# Side-chain replacements in a nanobody directed at CheY

The target was the chemotaxis protein CheY from Azospirillaceae.

Target sequence: MPVAESVRVICVDDQESMLRLHRYAFAQLGIKMVTECTSAAAALEAVRSSDFHLMTLDWNMPGTDGLTLFKMLRGNPKTAKLPIVMVTGNAEEHSVKTAIAAGVRLFLKKPVAVKDLKIRVEAAIGKLT

Starting nanobody, numbered sequentially like the target: QVQLQESGGGLVQPGGSLRLSCAASGDISGVLIVGWYRQAPGHQRELVAVKIEGVGAFYTESVKGRFTISRDNARKMVYLQMNSLKPEDTAVYYCNAVKINPRGGSEDAYNYWGQGTQVTVSS

Co-folded model of the target and the binder:
């Protein structure tokens, strides 16, 4: 069972206000090692240079959107096993079916509540201690 | 482990209705996605409906408005209400539950399947 203080997470969302909410929610779980990225390009660089236990990934981002980034990460052996929680404000039916077909298995609806985040984190990496 | 058992299939006239049930047993903690798939002879298994805990229910276009997926966690049941059935809906229907493997990535999720229940819509 992972110790929350040792967990490293990366949060990807083009809105800095959302990243602050995610950092706050993770802090409530005892997870303080949070890397914030505002673009897919920044996220790709971060995962190239560091290892993470979990990613939260906003779906709707300008340029390279969340699903496209998910597919890129799954196509790279270094990150192919990285647990990814897809975060969405309003899930569109065709988009959700496409994401499931692409292999997305963890979803979180905005606004991000600590309780809902905990469920996805523990499903992805085990119960926190 | 999770075990799934479907029931409620059968023969029905076009325009009729059926309700499929899926009973889950075992530890369903961490099961955040449940769904129904179907497979007709000579075809690949296709997604019919999926329910994502805390997010919503989603359907393939050909069944939208006619089928409704629901989940009763207290009873460990998943349902598919099928209305306005058409001959094209004839298939074996499979219940699916997805449990994420905590020691692996999302690609290492455990998929649990039932044995399937036959739905036949004849004119």

All structures and effects on binding described here came from computation rather than measurement.

## V50->H

The first candidate replaced the nanobody's V50, a CDR2 residue that rested against target I100. Predicted binding was much weaker than for the starting design, which remained the incumbent. No reliable pose emerged, perhaps because a larger, polar ring could not fit where aliphatic side chains had met.

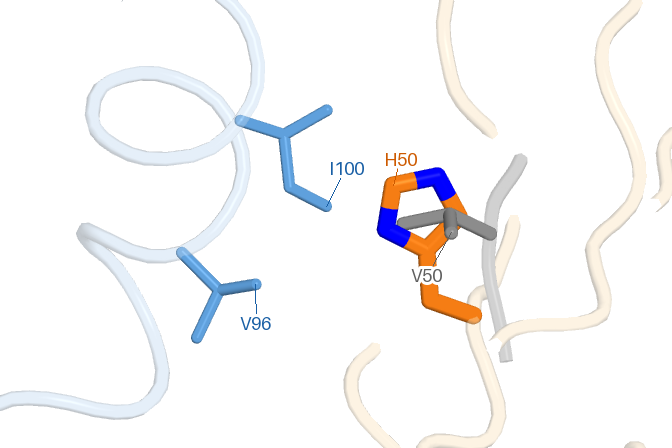
V50->H near target V96 and I100, with the old side chain in gray, the new one in orange and target residues in blue. Each close-up shows one of several predicted models, with close polar atoms joined by dashes; some don't hold up in repeat predictions, and the text doesn't count them.

## P102->V

In CDR3, P102 only grazed the target segment from E122 to G126. With valine there, predicted affinity was lower, and proline was retained. Valine actually packed more closely, against target A123 to G126, while nanobody E107 lost its packing on target R74, meeting P83 and hydrogen bonding to the I84 backbone instead. Proline's rigidity may have mattered more than the added contact.

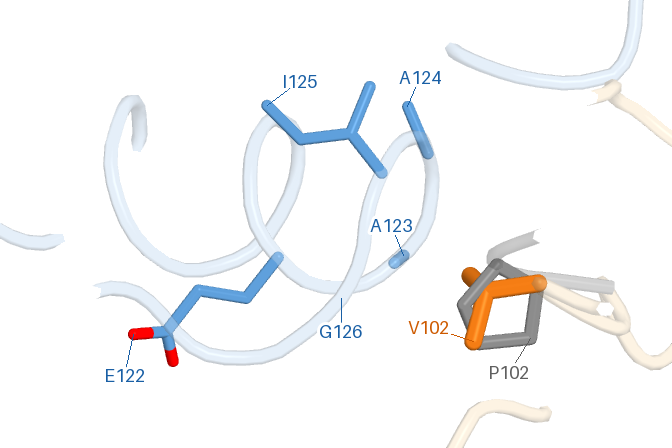
P102->V beside target residues E122 to G126.

## V55->D

V55 of CDR2 lay against target F107. The aspartate candidate was expected to be a far weaker binder and was discarded. It could not be placed with confidence, plausibly because a carboxylate pressed against an aromatic face loses water without gaining a polar partner.

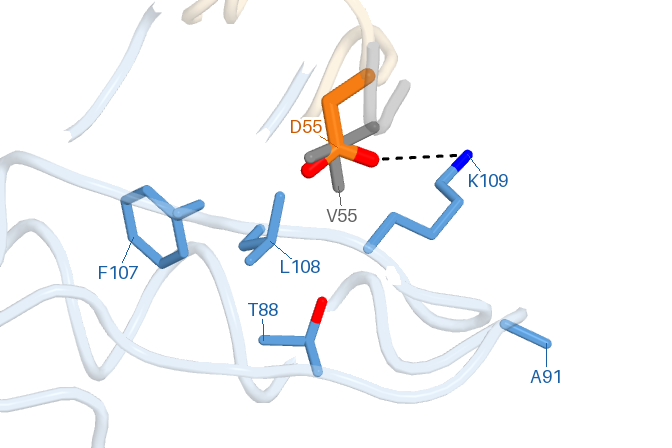
V55->D near target F107, L108 and K109.

## I52->L/E53->I/I100->K

In CDR2, I52 packed on target F107 and E53 made a backbone hydrogen bond to R120, while the nanobody's own I100, in CDR3, contacted target R105, L106 and A123. Replacing all three made the modelled interaction much weaker, and the incumbent stood. The complex had no dependable pose. Lysine on a largely nonpolar patch beside an arginine was a possible cause, but the effects were inseparable.

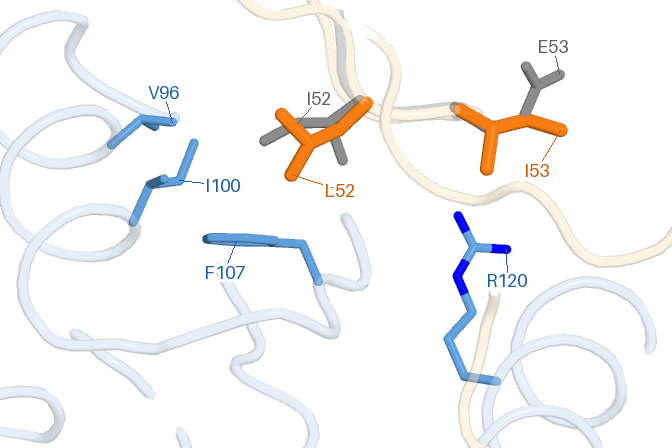
I52->L and E53->I, overlaid on the incumbent's pose, with target V96, I100, F107 and R120.

## L32->V/I33->N/I100->K

The same lysine was next combined with replacements in CDR1, where L32 touched target I119 and I33 lay across R105 and F107. Predicted affinity was far lower, so none was kept. The binding geometry was again unresolved. Each replacement shortened a nonpolar side chain or made it polar, and any might have contributed.

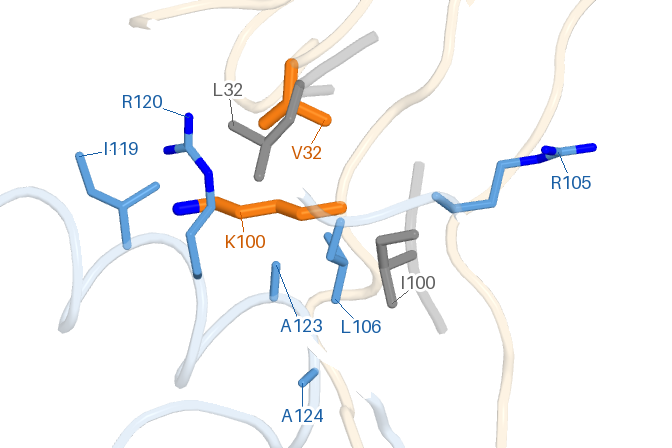
I100->K and L32->V near target R105, L106, I119 and A123.

## I52->T

Here I52, the CDR2 neighbour of target F107, was changed alone. The threonine candidate was expected to be a much weaker binder than the incumbent, which stayed. No credible pose was obtained. Since threonine keeps isoleucine's branching but is smaller and carries a hydroxyl, the site appeared to need nonpolar bulk.

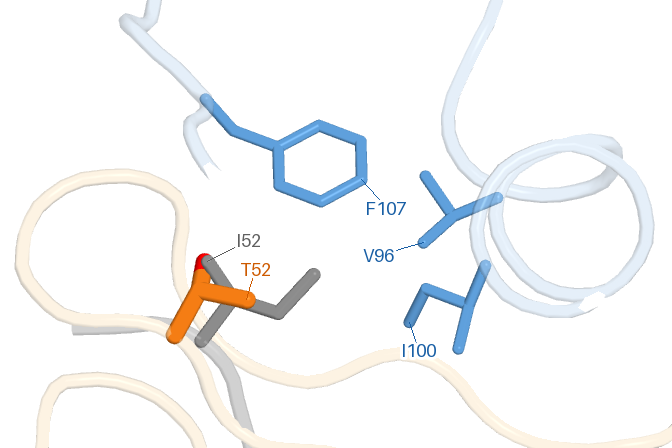
I52->T beside target V96, I100 and F107.

## E107->Y

E107 in CDR3 packed against target R74 and formed a salt bridge with it. Tyrosine made the modelled interaction much stronger, and this candidate became the incumbent. The ring left R74 to settle on target P83, L106 and A124. Elsewhere, nanobody V55 reached target L108, P102 packed on G126, and S106 hydrogen bonded to the K81 backbone. Covering a nonpolar patch was probably worth more than an ion pair competing with water.

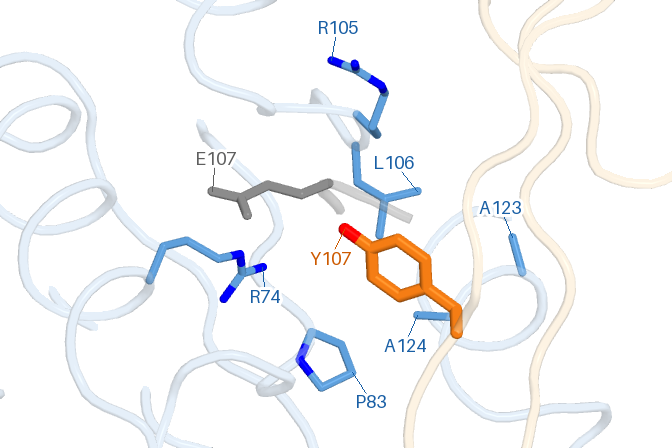
E107->Y, with the old binder overlaid on the new pose, among target R74, P83, L106 and A124.

## Y107->R

The new tyrosine, seated on target P83, L106 and A124, was then exchanged for arginine. Predicted binding was far weaker, and tyrosine stayed. Arginine packed only on target K81, while the nanobody lost both V55's contact with L108 and S106's hydrogen bond. Size alone evidently did not suffice: a charged side chain seemed ill suited to the patch, particularly a cation near target K81 and R74.

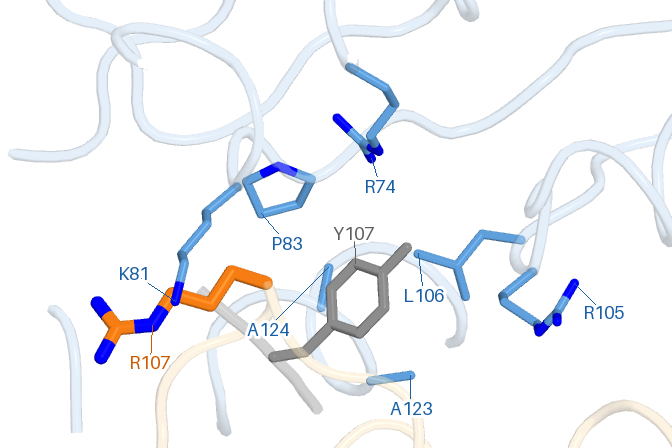
Y107->R near target R74, K81, P83, L106 and A124.

## G30->N

G30 in CDR1 had no consistent contact with the target. Asparagine gave higher predicted affinity and was carried forward in a new incumbent. It packed on target A123, and so probably extended the interface where glycine had offered no side chain.

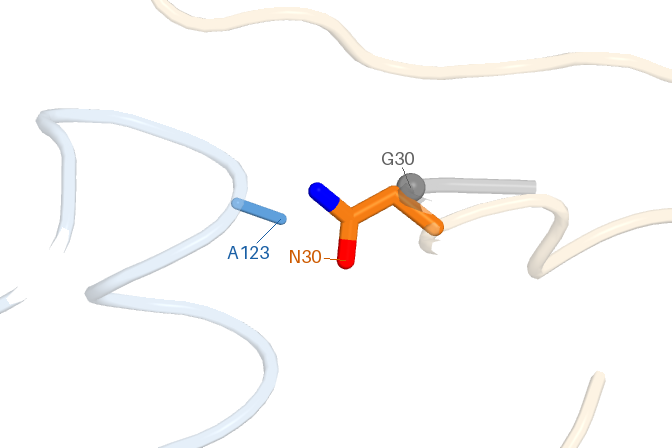
G30->N beside target A123.

## G105->A

Another glycine, G105 in CDR3, brushed target H53 and P83. Predicted binding was essentially unchanged with alanine, which was not adopted. The methyl group only skimmed target K81 and P83, apparently too small to add useful packing. Nanobody S106 lost its hydrogen bond to K81 without evident net cost.

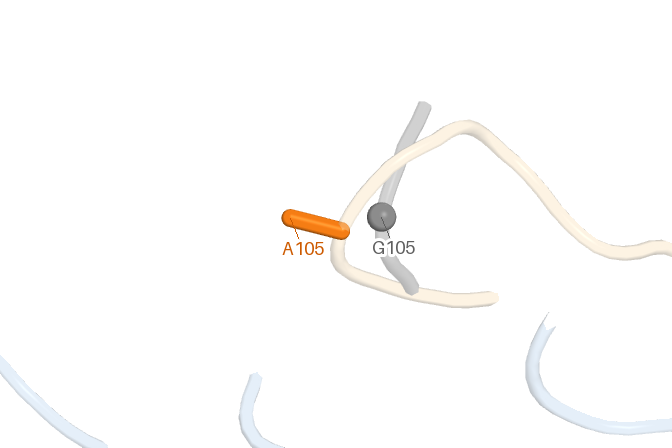
The nanobody replacement G105->A, with no target residue near enough to be drawn.

## Y107->E

This candidate restored glutamate at position 107, where tyrosine now contacted target R105 as well as P83, L106 and A124. The modelled interaction got weaker, leaving the incumbent in place. The salt bridge to target R74 returned, but the ring's packing and the S106 hydrogen bond disappeared. This supported the inference that the aromatic contact outweighed the ion pair.

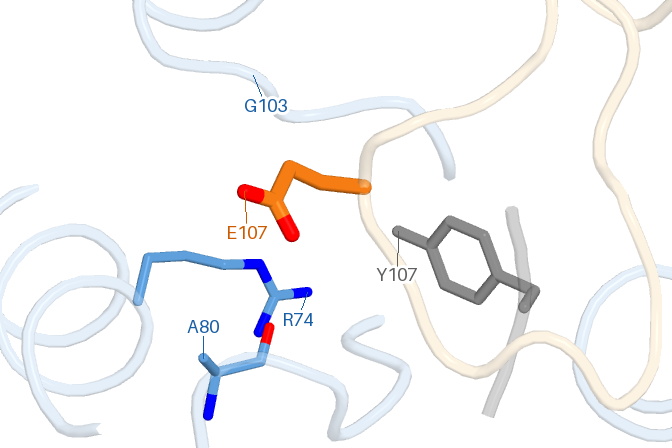
Y107->E, with the old binder overlaid on the new pose, near target R74, A80 and G103.

## V98->I

V98 of CDR3 made only glancing contact with target R105. The isoleucine candidate was expected to be about as strong a binder as the incumbent, so valine remained. The longer side chain did pack on R105, but that residue already had several nanobody partners, and further coverage may have added little.

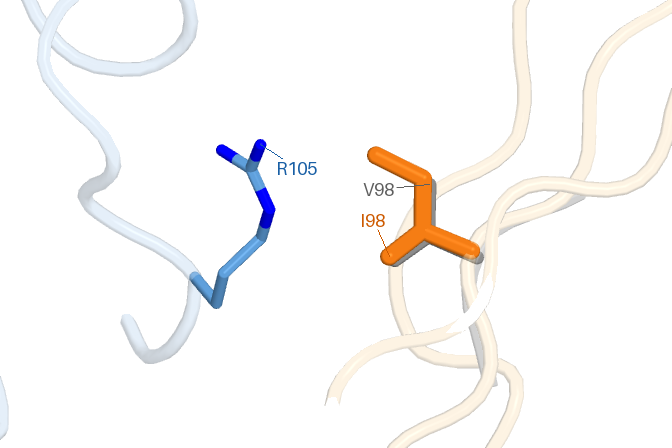
V98->I beside target R105.

## G54->A

In CDR2, G54 lay just within reach of target K109 and R120. Alanine left predicted affinity about the same and was not retained. It lightly touched those residues and D116. Nanobody V55 gained packing on target K109, and L32 regained a hold on I119 that had slackened in the incumbent. These contacts did not explain the unchanged outcome.

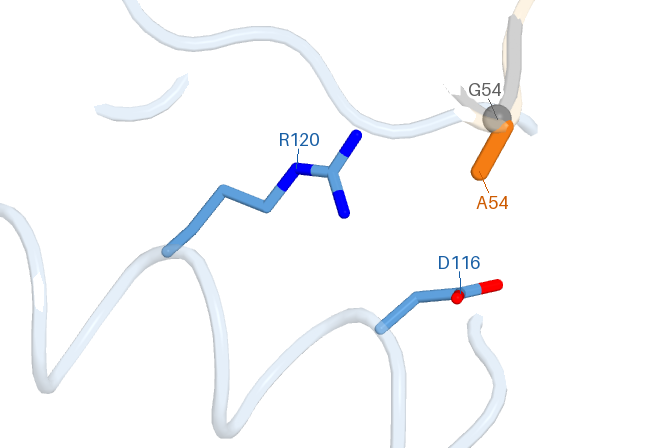
G54->A near target D116 and R120.

## I33->E/Y59->V/A109->E

I33 in CDR1 packed on target R105 and F107, Y59 in CDR2 grazed E93, and A109 in CDR3 rested on R105. With all three replaced, predicted binding was much weaker, and the set was dropped. Nanobody E109 formed a salt bridge with target R105, and V59 still grazed E93, but E33 barely reached its former partners. Nanobody Y107 also lost R105, although L32 met I119. The ion pair possibly failed to repay the lost packing at position 33, though no replacement was isolated.

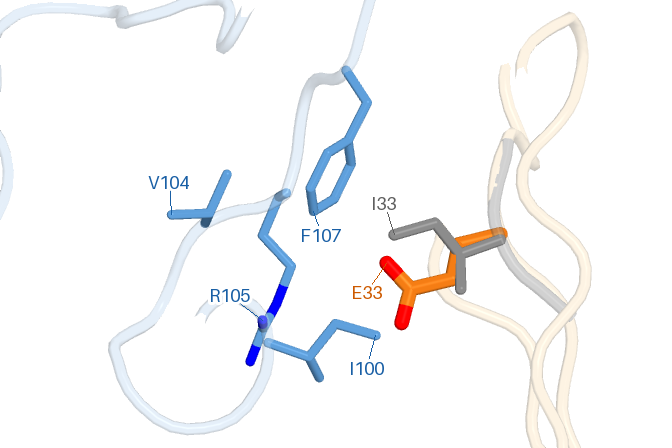
I33->E near target I100, V104, R105 and F107.

## F58->Y/G105->I/S106->D

F58 in CDR2 sat on target A91, E93 and V96. In CDR3, G105 brushed target H53 and P83, while S106 packed on K81 and hydrogen bonded to its backbone. The combined candidate was expected to be a weaker binder, and the incumbent was kept. Y58 lost target E93, I105 made only light contacts, and D106 exchanged K81 for P83. Nanobody Y107 again lost R105. The cost could not be assigned, although G105->A suggested that the hydrogen bond alone was dispensable.

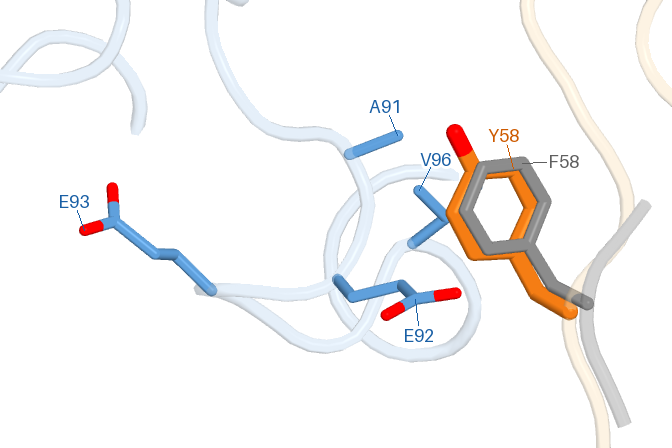
F58->Y beside target A91, E92, E93 and V96.

## S29->T/I100->L/G105->Y

S29 in CDR1 had no stable target contact. In CDR3, I100 packed on target R105, L106 and A123, and G105 lightly touched H53 and P83. Predicted affinity was higher with the three replacements, and all entered the new incumbent. T29 remained free, L100 kept isoleucine's partners, and Y105 packed on target P2, H53 and I125. Nanobody L32 regained I119, while S106 lost its hydrogen bond. Tyrosine may have reached a surface that alanine and isoleucine could not cover, but it was never tested alone.

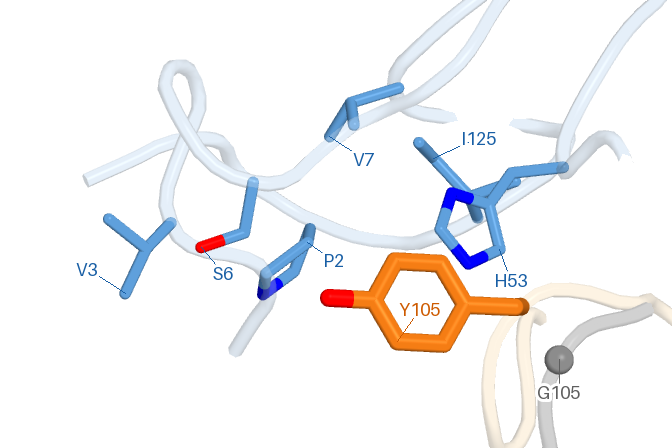
G105->Y among target P2, V3, S6, V7, H53 and I125.

## L32->S

L32 of CDR1, resting on target I119, was replaced by serine. The modelled interaction got far weaker, and leucine was retained. Serine left I119 and scarcely touched target R105, while nanobody L100 lost its contact with A123. Leucine therefore seemed both to cover a nonpolar spot and to support the neighbouring CDR3 packing.

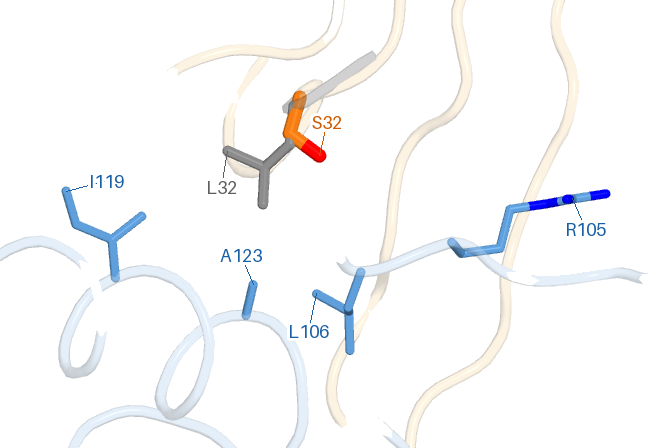
L32->S near target R105, L106, I119 and A123.

## The final design and the preferences of CheY

The best design carried S29->T/G30->N/I100->L/G105->Y/E107->Y. It had a confidently modelled interface and was expected to be a much stronger binder than the starting nanobody.

Final sequence: QVQLQESGGGLVQPGGSLRLSCAASGDITNVLIVGWYRQAPGHQRELVAVKIEGVGAFYTESVKGRFTISRDNARKMVYLQMNSLKPEDTAVYYCNAVKLNPRGYSYDAYNYWGQGTQVTVSS

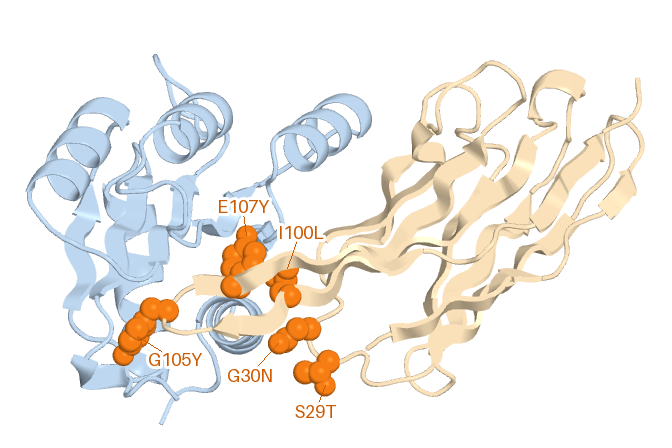
The final complex, with the target in pale blue, the nanobody in pale orange and side chains differing from the start as orange spheres.

The predictions favored a largely nonpolar core: nanobody V50 on target I100, I52 and V55 on F107, and L32 on I119. Polar or charged replacements at each were strongly disfavored. Hydrophobic side chains at nanobody positions 33 and 100, flanking target R105, also appeared preferable, though that evidence came only from combined replacements. The final interface also included nanobody F58 on target A91, E93 and V96, framework L47 on K97, a K64 salt bridge with E93, and E53's backbone hydrogen bond to R120, none tested in isolation.

Around this core, the predictions most clearly favored tyrosine at position 107, covering target P83, R105, L106 and A124, over glutamate or arginine. They also preferred asparagine to glycine at 30, against target A123, and proline to valine at 102. More tentatively, they supported tyrosine at 105, against target P2, H53 and I125. An extra methyl group at 54, 98 or 105 made little predicted difference. Above all, the predictions argued against giving up nonpolar packing for polar groups, even where a salt bridge could form.